Interviewer: The target is peptide-methionine (R)-S-oxide reductase, or possibly one domain of it, with this sequence: MDNAEWKKRLSELQYKILREADTEDPWTGAYLKVKTAGVYHCAACNNPLFASGTKFNSKTGWPSFWQPVHPERVITRPDPRYNMERTEVLCAHCDGHLGHVFNDGPQPTGLRYCVNSVALYLRPSKDATDRP

The starting design is a 94-residue minibinder: QSLLKKVEESILLLRKIIKFFKAALKVEEWKDKAKEIKAFIKRFKRILKKLEKGAKKLKKYGEGNVKDVSKMLEKILNDKEYRKNTQFWANLGP

Co-folded model of the target and the binder:
Amino acid sequence: MDNAEWKKRLSELQYKILREADTEDPWTGAYLKVKTAGVYHCAACNNPLFASGTKFNSKTGWPSFWQPVHPERVITRPDPRYNMERTEVLCAHCDGHLGHVFNDGPQPTGLRYCVNSVALYLRPSKDATDRP
Amino acid sequence: QSLLKKVEESILLLRKIIKFFKAALKVEEWKDKAKEIKAFIKRFKRILKKLEKGAKKLKKYGEGNVKDVSKMLEKILNDKEYRKNTQFWANLGP
Repeated sequence: MDNAEWKKRLSELQYKILREADTEDPWTGAYLKVKTAGVYHCAACNNPLFASGTKFNSKTGWPSFWQPVHPERVITRPDPRYNMERTEVLCAHCDGHLGHVFNDGPQPTGLRYCVNSVALYLRPSKDATDRP
Repeated sequence: QSLLKKVEESILLLRKIIKFFKAALKVEEWKDKAKEIKAFIKRFKRILKKLEKGAKKLKKYGEGNVKDVSKMLEKILNDKEYRKNTQFWANLGP
């Protein structure tokens, strides 16, 4: 799907973040303080990305997860913007920009997937099933 | 990467950092650091103003025609404490 079609399907802010790798303002995201059980999907393509059980409070103004539902659901790549060493995280299905992953996260992984709420859509669960 | 492009990227980064600090003043998690945050905002706004003015001169005249401006901008961007502080704060967000 090309960016012209994405512009038609996505809100302006979703497009700027998912397709243009922008960042939502801190402490404004819908999912920052949500504790509802479920799975967070890509807002663009509905790819399941993060389970609520891996969500934690990083005190940074953006939602954070210590692991995706499965490693194949995300892509990581170097992001040299701002002359910095960061690792970008993308949705593996649509290449949408989600945020970055850092090595300062909690156990068990030590990782912090810091992502934009606008890039996500929570699918609440009544009976969450373990993922393979 | 040209000096102008480096300066423009730093302007964008400083705007994000300042926006973060302004938002942090309003939240409980950072309330006890308000005096320190306000000092950081003031310092970063001053640096941002210098970078913005320098970028305008680089665009208008070219790097080689305003060598004193280019040297000042390189000094700001290569300052060890500046790079440490911007890297640290930028690594907080997505």

Where do they meet?

Designer: On a patch of target strands and loops. The binder's first helix and the loop after it lie against the target's Tyr82, Asp22, Asp25, Pro26, Trp27 and Lys59. Its fourth helix and short tail reach the target's Met84, Phe102, Arg112, Trp62 and their neighbours. Every structure and outcome here is a prediction, with no measured affinity behind it.

Interviewer: Each design makes one swap in the binder, judged against the working design, the best so far. What about Trp30→Tyr?

Designer: Trp30, in the loop after the first helix, rests against the target's Trp27 and hydrogen-bonds to the backbone of its Lys59. Predicted binding is about the same, so tryptophan stays. Tyrosine makes both contacts, probably because it also combines an aromatic ring with a hydrogen-bond donor.

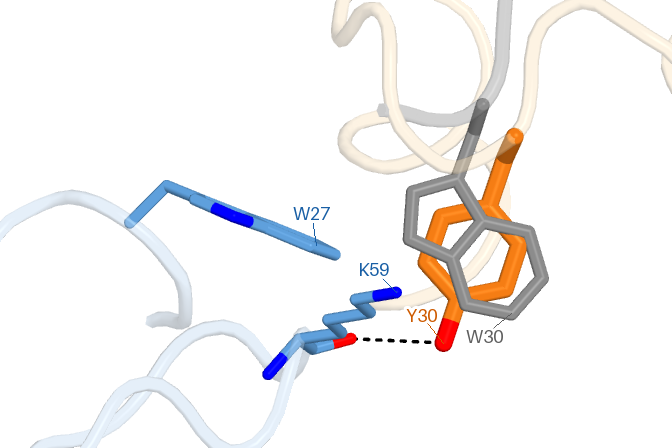
Trp30→Tyr beside the target's Trp27 and Lys59, with the old side chain in gray, the new one in orange and target residues in blue. Only one of the repeated predictions is pictured each time, with dashes for its possible hydrogen bonds; the text counts only contacts that most of the models share.

Interviewer: And Asn91→Thr, in the fourth helix?

Designer: Asn91 lies against the target's Phe102, and its backbone hydrogen-bonds to the target's Arg112. Computed binding holds level, and the swap is not kept. Threonine preserves both contacts, which suggests another compact polar residue can serve here.

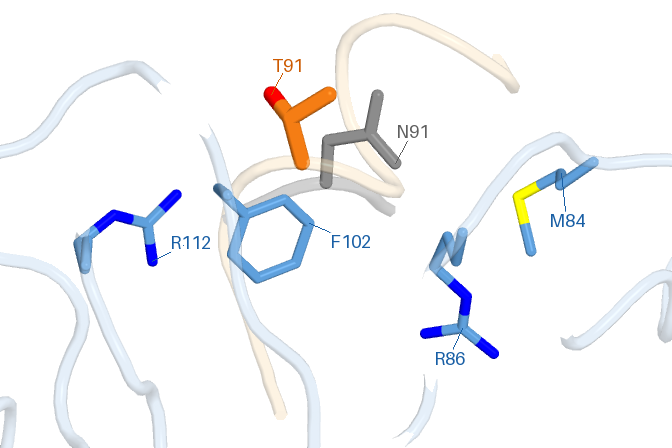
Asn91→Thr with the target's Met84, Arg86, Phe102 and Arg112.

Interviewer: What does Gly93→Val do?

Designer: Gly93, in the tail, only grazes the target's Trp62, Arg86, Phe102 and Cys114. The modelled interface improves, and Val93 enters the working design. Valine nestles against the target's Thr23 and Trp62, and the backbone at binder positions 90 and 93 now hydrogen-bonds to Arg86. The binder's Ala23 also reaches the target's Pro26, while its Leu92 loses a backbone bond to the target's Arg112. A nonpolar side chain probably fills space that glycine leaves empty, and may steady the tail.

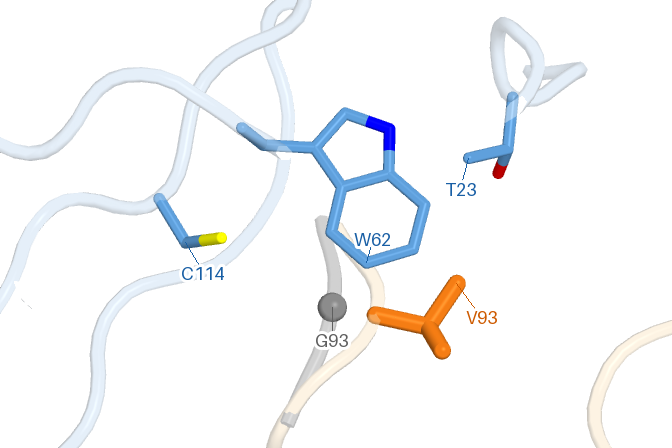
Gly93→Val with the target's Thr23, Trp62 and Cys114.

Interviewer: How does Phe20→Ile fare?

Designer: Phe20, in the first helix, touches the target's Pro26, Trp27 and Trp62. The swap is predicted to weaken binding, so it is dropped. Isoleucine reaches Pro26 and Trp62 but misses Trp27. The binder's Ala23 also loses Trp27, its Lys19 stops packing against the target's Asp25, and its Glu9 loses a hydrogen bond to the backbone of the target's Tyr82. A broad ring seems to span this cluster better than a short, branched chain.

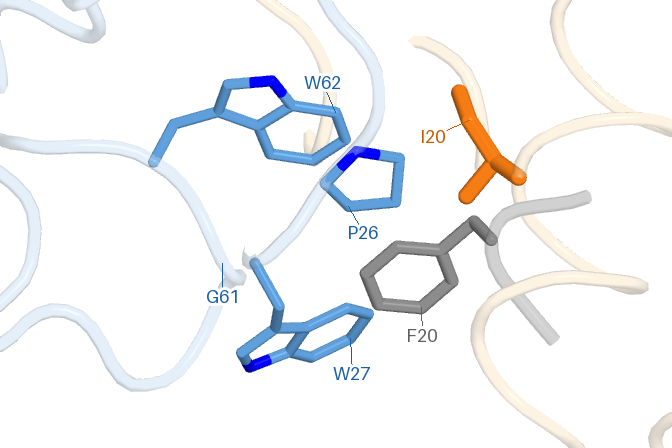
Phe20→Ile with the target's Pro26, Trp27, Gly61 and Trp62.

Interviewer: What about Leu12→Glu, on the same helix?

Designer: Leu12 makes only glancing contact with the target's Tyr82. Computed binding goes up, and Glu12 joins Val93 in the working design. Glutamate lies against Tyr82 and hydrogen-bonds to it, which leucine's side chain cannot do. That bond is the likely gain, even though the binder's Lys16 now sits near the target's like-charged Arg81.

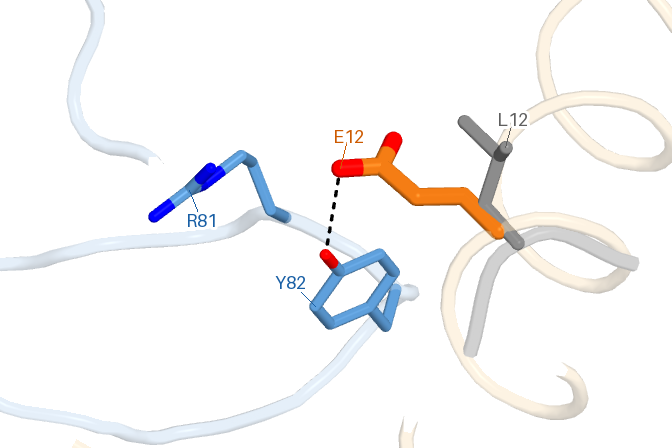
Leu12→Glu with the target's Arg81 and Tyr82.

Interviewer: Back at position 30, what happens with Trp30→Phe?

Designer: Trp30 has its ring on the target's Trp27 and its hydrogen bond to the target's Lys59 backbone. Predicted binding is weaker, and tryptophan remains. Phenylalanine keeps the ring contact but has no side-chain donor, and the bond disappears. Since tyrosine keeps that bond and holds level, the donor appears to matter.

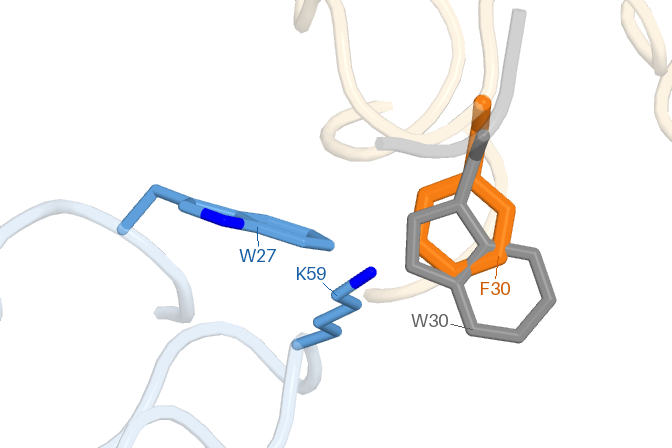
Trp30→Phe with the target's Trp27 and Lys59.

Interviewer: And Asn91→Gln?

Designer: Asn91 touches the target's Phe102 and bonds through its backbone to the target's Arg112. The modelled interface deteriorates, so the swap is discarded. Glutamine makes the same contacts, which leaves the drop unexplained. Given that threonine is tolerated, a longer, more flexible chain may simply fit less well.

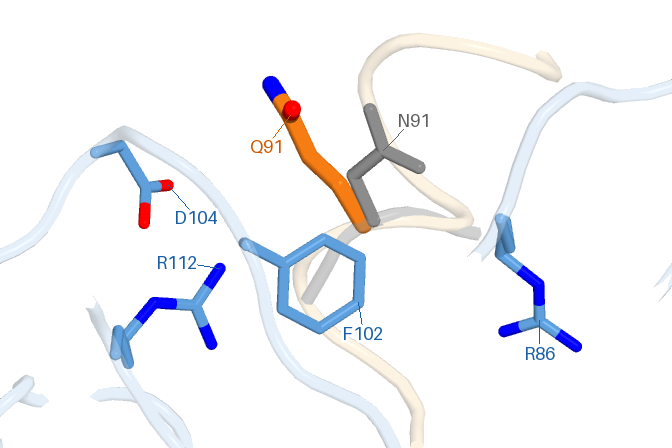
Asn91→Gln with the target's Arg86, Phe102, Asp104 and Arg112.

Interviewer: What comes of Ala90→Arg, next door?

Designer: Ala90 sits against the target's Met84, with a backbone hydrogen bond to its Arg86. Computed binding goes down sharply, and alanine stays. Arginine keeps those contacts and adds packing against the target's Tyr82 and Arg86, while the binder's Pro94 picks up the target's Asn116. But the new positive charge lands near the target's Arg81 and Arg86, and the binder's Glu9 and Glu12 both lose their hydrogen bonds to Tyr82, with Glu12 losing its packing too. Repulsion and crowding probably outweigh the added contact.

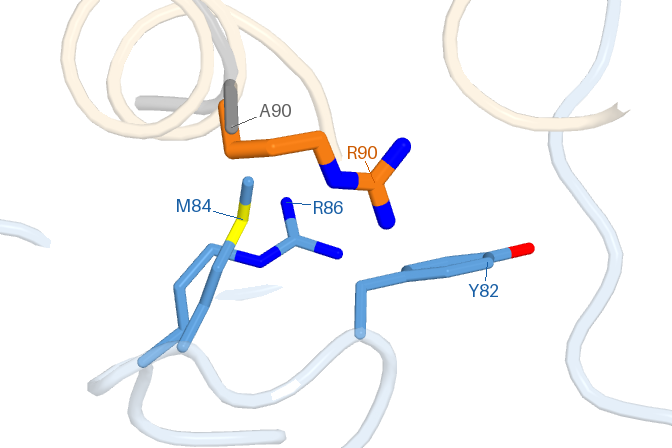
Ala90→Arg with the target's Tyr82, Met84 and Arg86.

Interviewer: How about Ala23→Leu, in the first helix?

Designer: Ala23 touches the target's Pro26 and Trp27. Leucine is predicted to weaken binding and is not carried forward. It touches the same pair. Elsewhere, the binder's Lys19 loses contact with Pro26, its Lys16 moves away from the target's Arg81, and its Pro94 gains the target's Asn116. These mixed shifts give no clear cause, though extra bulk may nudge the helix off a close fit.

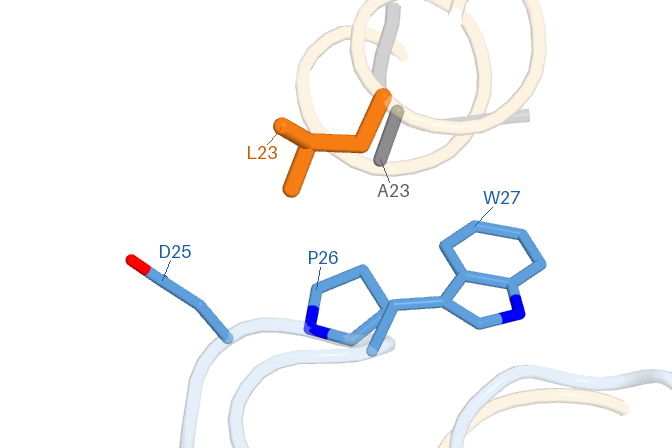
Ala23→Leu with the target's Asp25, Pro26 and Trp27.

Interviewer: And Leu92→Ile?

Designer: Leu92, at the end of the fourth helix, leans on the target's Thr60. Predicted binding is weaker, so leucine is retained. Isoleucine still touches Thr60, and the contacts don't account for the difference. It branches closer to the backbone, which may suit this helix end less well.

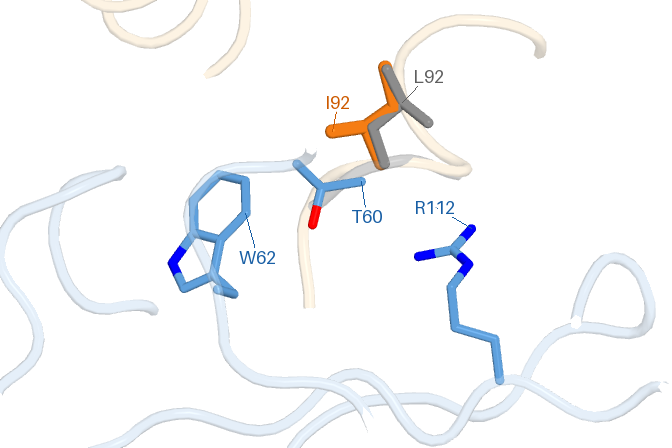
Leu92→Ile with the target's Thr60, Trp62 and Arg112.

Interviewer: What does Val27→Met do?

Designer: Val27, in the loop after the first helix, rests on the target's Trp27. The modelled interface is essentially unchanged, and valine stays. Methionine meets the same ring, and its extra length finds no new partner.

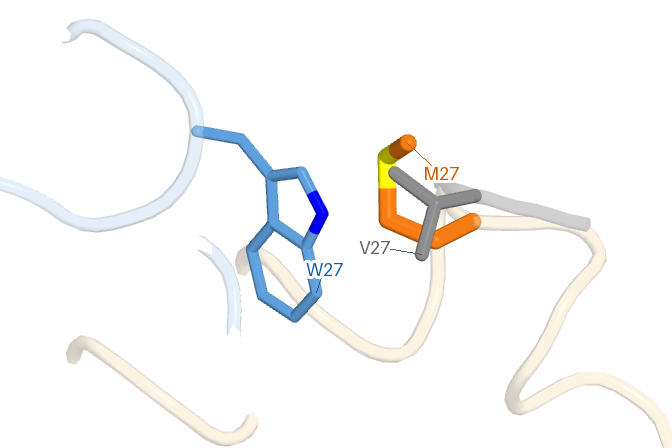
Val27→Met with the target's Trp27.

Interviewer: What about the same swap in the tail, Val93→Met?

Designer: In the working design, Val93 touches the target's Trp62 and has a backbone hydrogen bond to its Arg86. The swap is predicted to strengthen binding, so Met93 is carried forward with Glu12. Methionine keeps Trp62 but loses that bond. The binder's Pro94 gains the target's Asn116, while its Leu13 loses the target's Met84, and its Lys19 and Ala23 lose the target's Pro26. The contacts alone don't explain the gain. Perhaps a flexible, sulfur-containing chain settles better against the tryptophan ring.

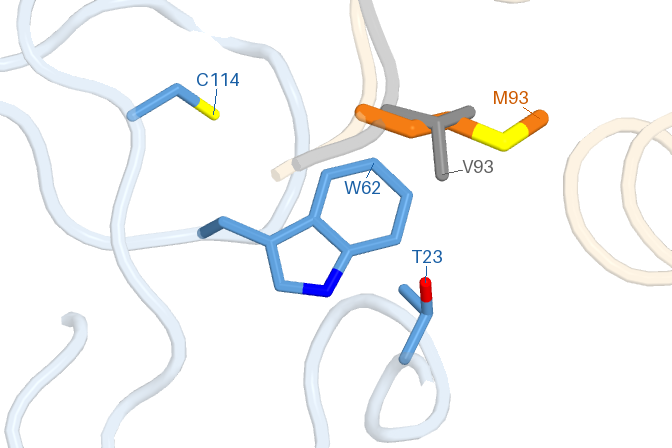
Val93→Met with the target's Thr23, Trp62 and Cys114.

Interviewer: How does Glu12→Asn compare?

Designer: Glu12 both touches and hydrogen-bonds to the target's Tyr82. Computed binding barely moves, and glutamate stays. Asparagine keeps the hydrogen bond without the packing, and the binder's Lys16 loses a bond of its own to Tyr82. This suggests that position 12 needs a hydrogen-bonding group more than a negative charge.

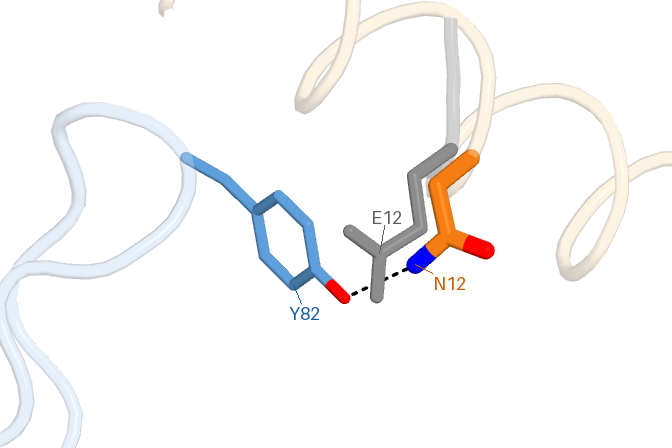
Glu12→Asn with the target's Tyr82.

Interviewer: And Pro94→Leu, at the binder's C-terminus?

Designer: Pro94 tucks among the target's Thr23, Trp62, Cys114, Val115 and Asn116. The modelled interface deteriorates severely, and the swap is rejected. Leucine touches all of these plus the target's Gly99, and makes a backbone hydrogen bond to Thr23. Yet hydrogen bonds vanish elsewhere: from the binder's Lys16 to the target's Tyr82, from its Arg83 to the backbone of the target's Asn83, and from its Ala90 backbone to the target's Arg86. Proline's compact, rigid ring probably seats the tail in a way that lets the rest of the binder line up.

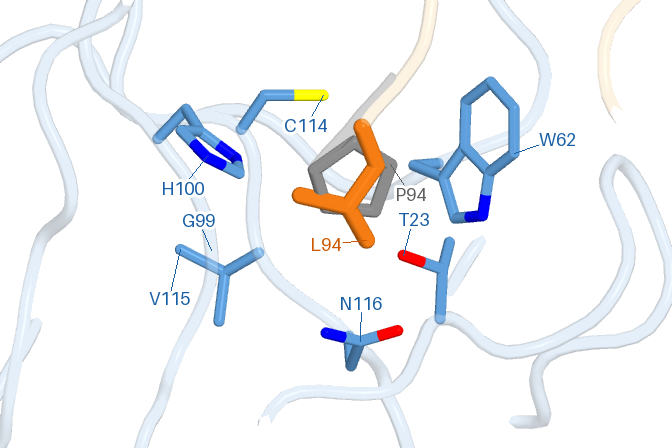
Pro94→Leu with the target's Thr23, Trp62, Gly99, His100, Cys114, Val115 and Asn116.

Interviewer: What happens with Thr86→Met, in the fourth helix?

Designer: Thr86 just brushes the target's Met84. Predicted binding stays much as it is, so threonine remains. Methionine gets no better purchase on Met84, and the binder's Arg83 loses its bond to the target's Asn83 backbone. This position seems too peripheral for a longer chain to help.

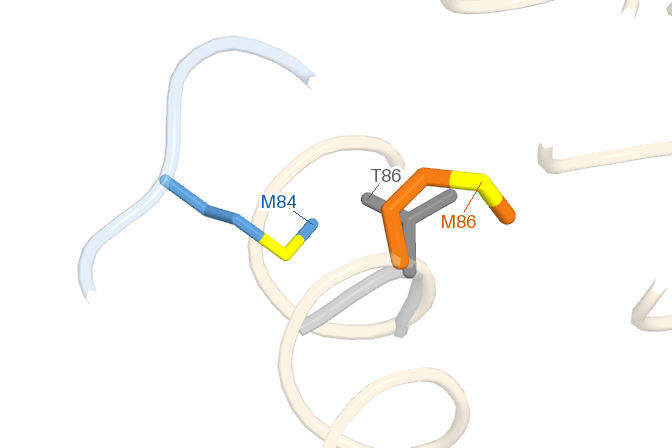
Thr86→Met with the target's Met84.

Interviewer: And Glu12→Asp?

Designer: Glu12 lies along the target's Tyr82 and hydrogen-bonds to it. Computed binding is about level, and the working design is unchanged. Aspartate keeps both interactions, although its charge sits near the target's Asp22. Glutamate, asparagine and aspartate all bond to Tyr82 and fare alike, which supports that bond as the useful feature.

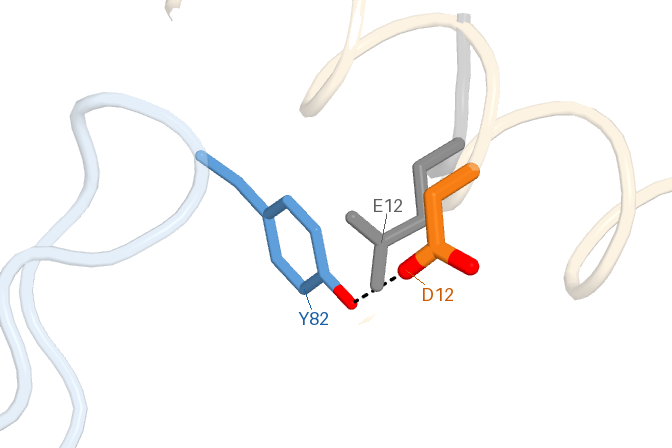
Glu12→Asp with the target's Tyr82.

Interviewer: What about Val27→Arg?

Designer: Val27's partner is the target's Trp27. The modelled interface neither improves nor deteriorates appreciably, and valine is kept. Arginine also lies against the ring, with its charge near the target's Lys33. Three quite different side chains perform similarly here, so the position looks permissive.

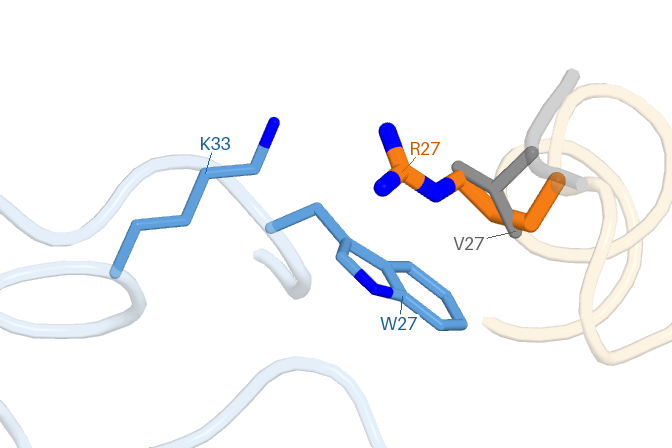
Val27→Arg with the target's Trp27 and Lys33.

Interviewer: Which design is best overall?

Designer: The one carrying Leu12→Glu and Gly93→Met, the latter reached by way of valine. Its predicted binding is far stronger than the starting design's, and its interface is modelled with confidence. Its sequence is: QSLLKKVEESIELLRKIIKFFKAALKVEEWKDKAKEIKAFIKRFKRILKKLEKGAKKLKKYGEGNVKDVSKMLEKILNDKEYRKNTQFWANLMP

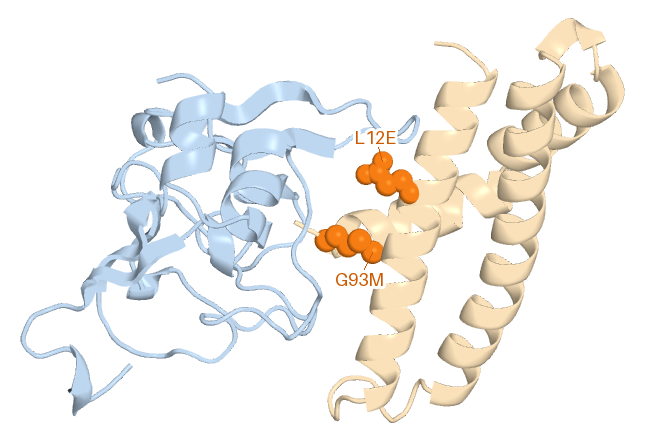
The whole final complex, with the target in pale blue, the binder in pale orange and the side chains that differ from the start as orange spheres.

Interviewer: So what does this target want from a binder?

Designer: Around the target's Pro26, Trp27 and Trp62, the predictions favor an aromatic ring at binder position 20 and a small residue at 23. At 30 they favor a ring that can donate a hydrogen bond to the target's Lys59 backbone. Position 12 does best with a polar side chain that bonds to the target's Tyr82, alongside the binder's Glu9. The binder's Lys16 and Lys19 keep salt bridges to the target's Asp22 and Asp25, though no swap tests them.

At the tail end, the predictions favor alanine at 90, a compact polar residue at 91, leucine at 92, a nonpolar chain such as methionine at 93 against the target's Trp62, and proline at 94. Positions 27 and 86 leave some freedom. Above all, they argue against a bulky positive residue near the target's Arg81 and Arg86, and against trading the terminal proline for leucine. Both swaps add local contacts while costing hydrogen bonds elsewhere, and both greatly weaken predicted binding.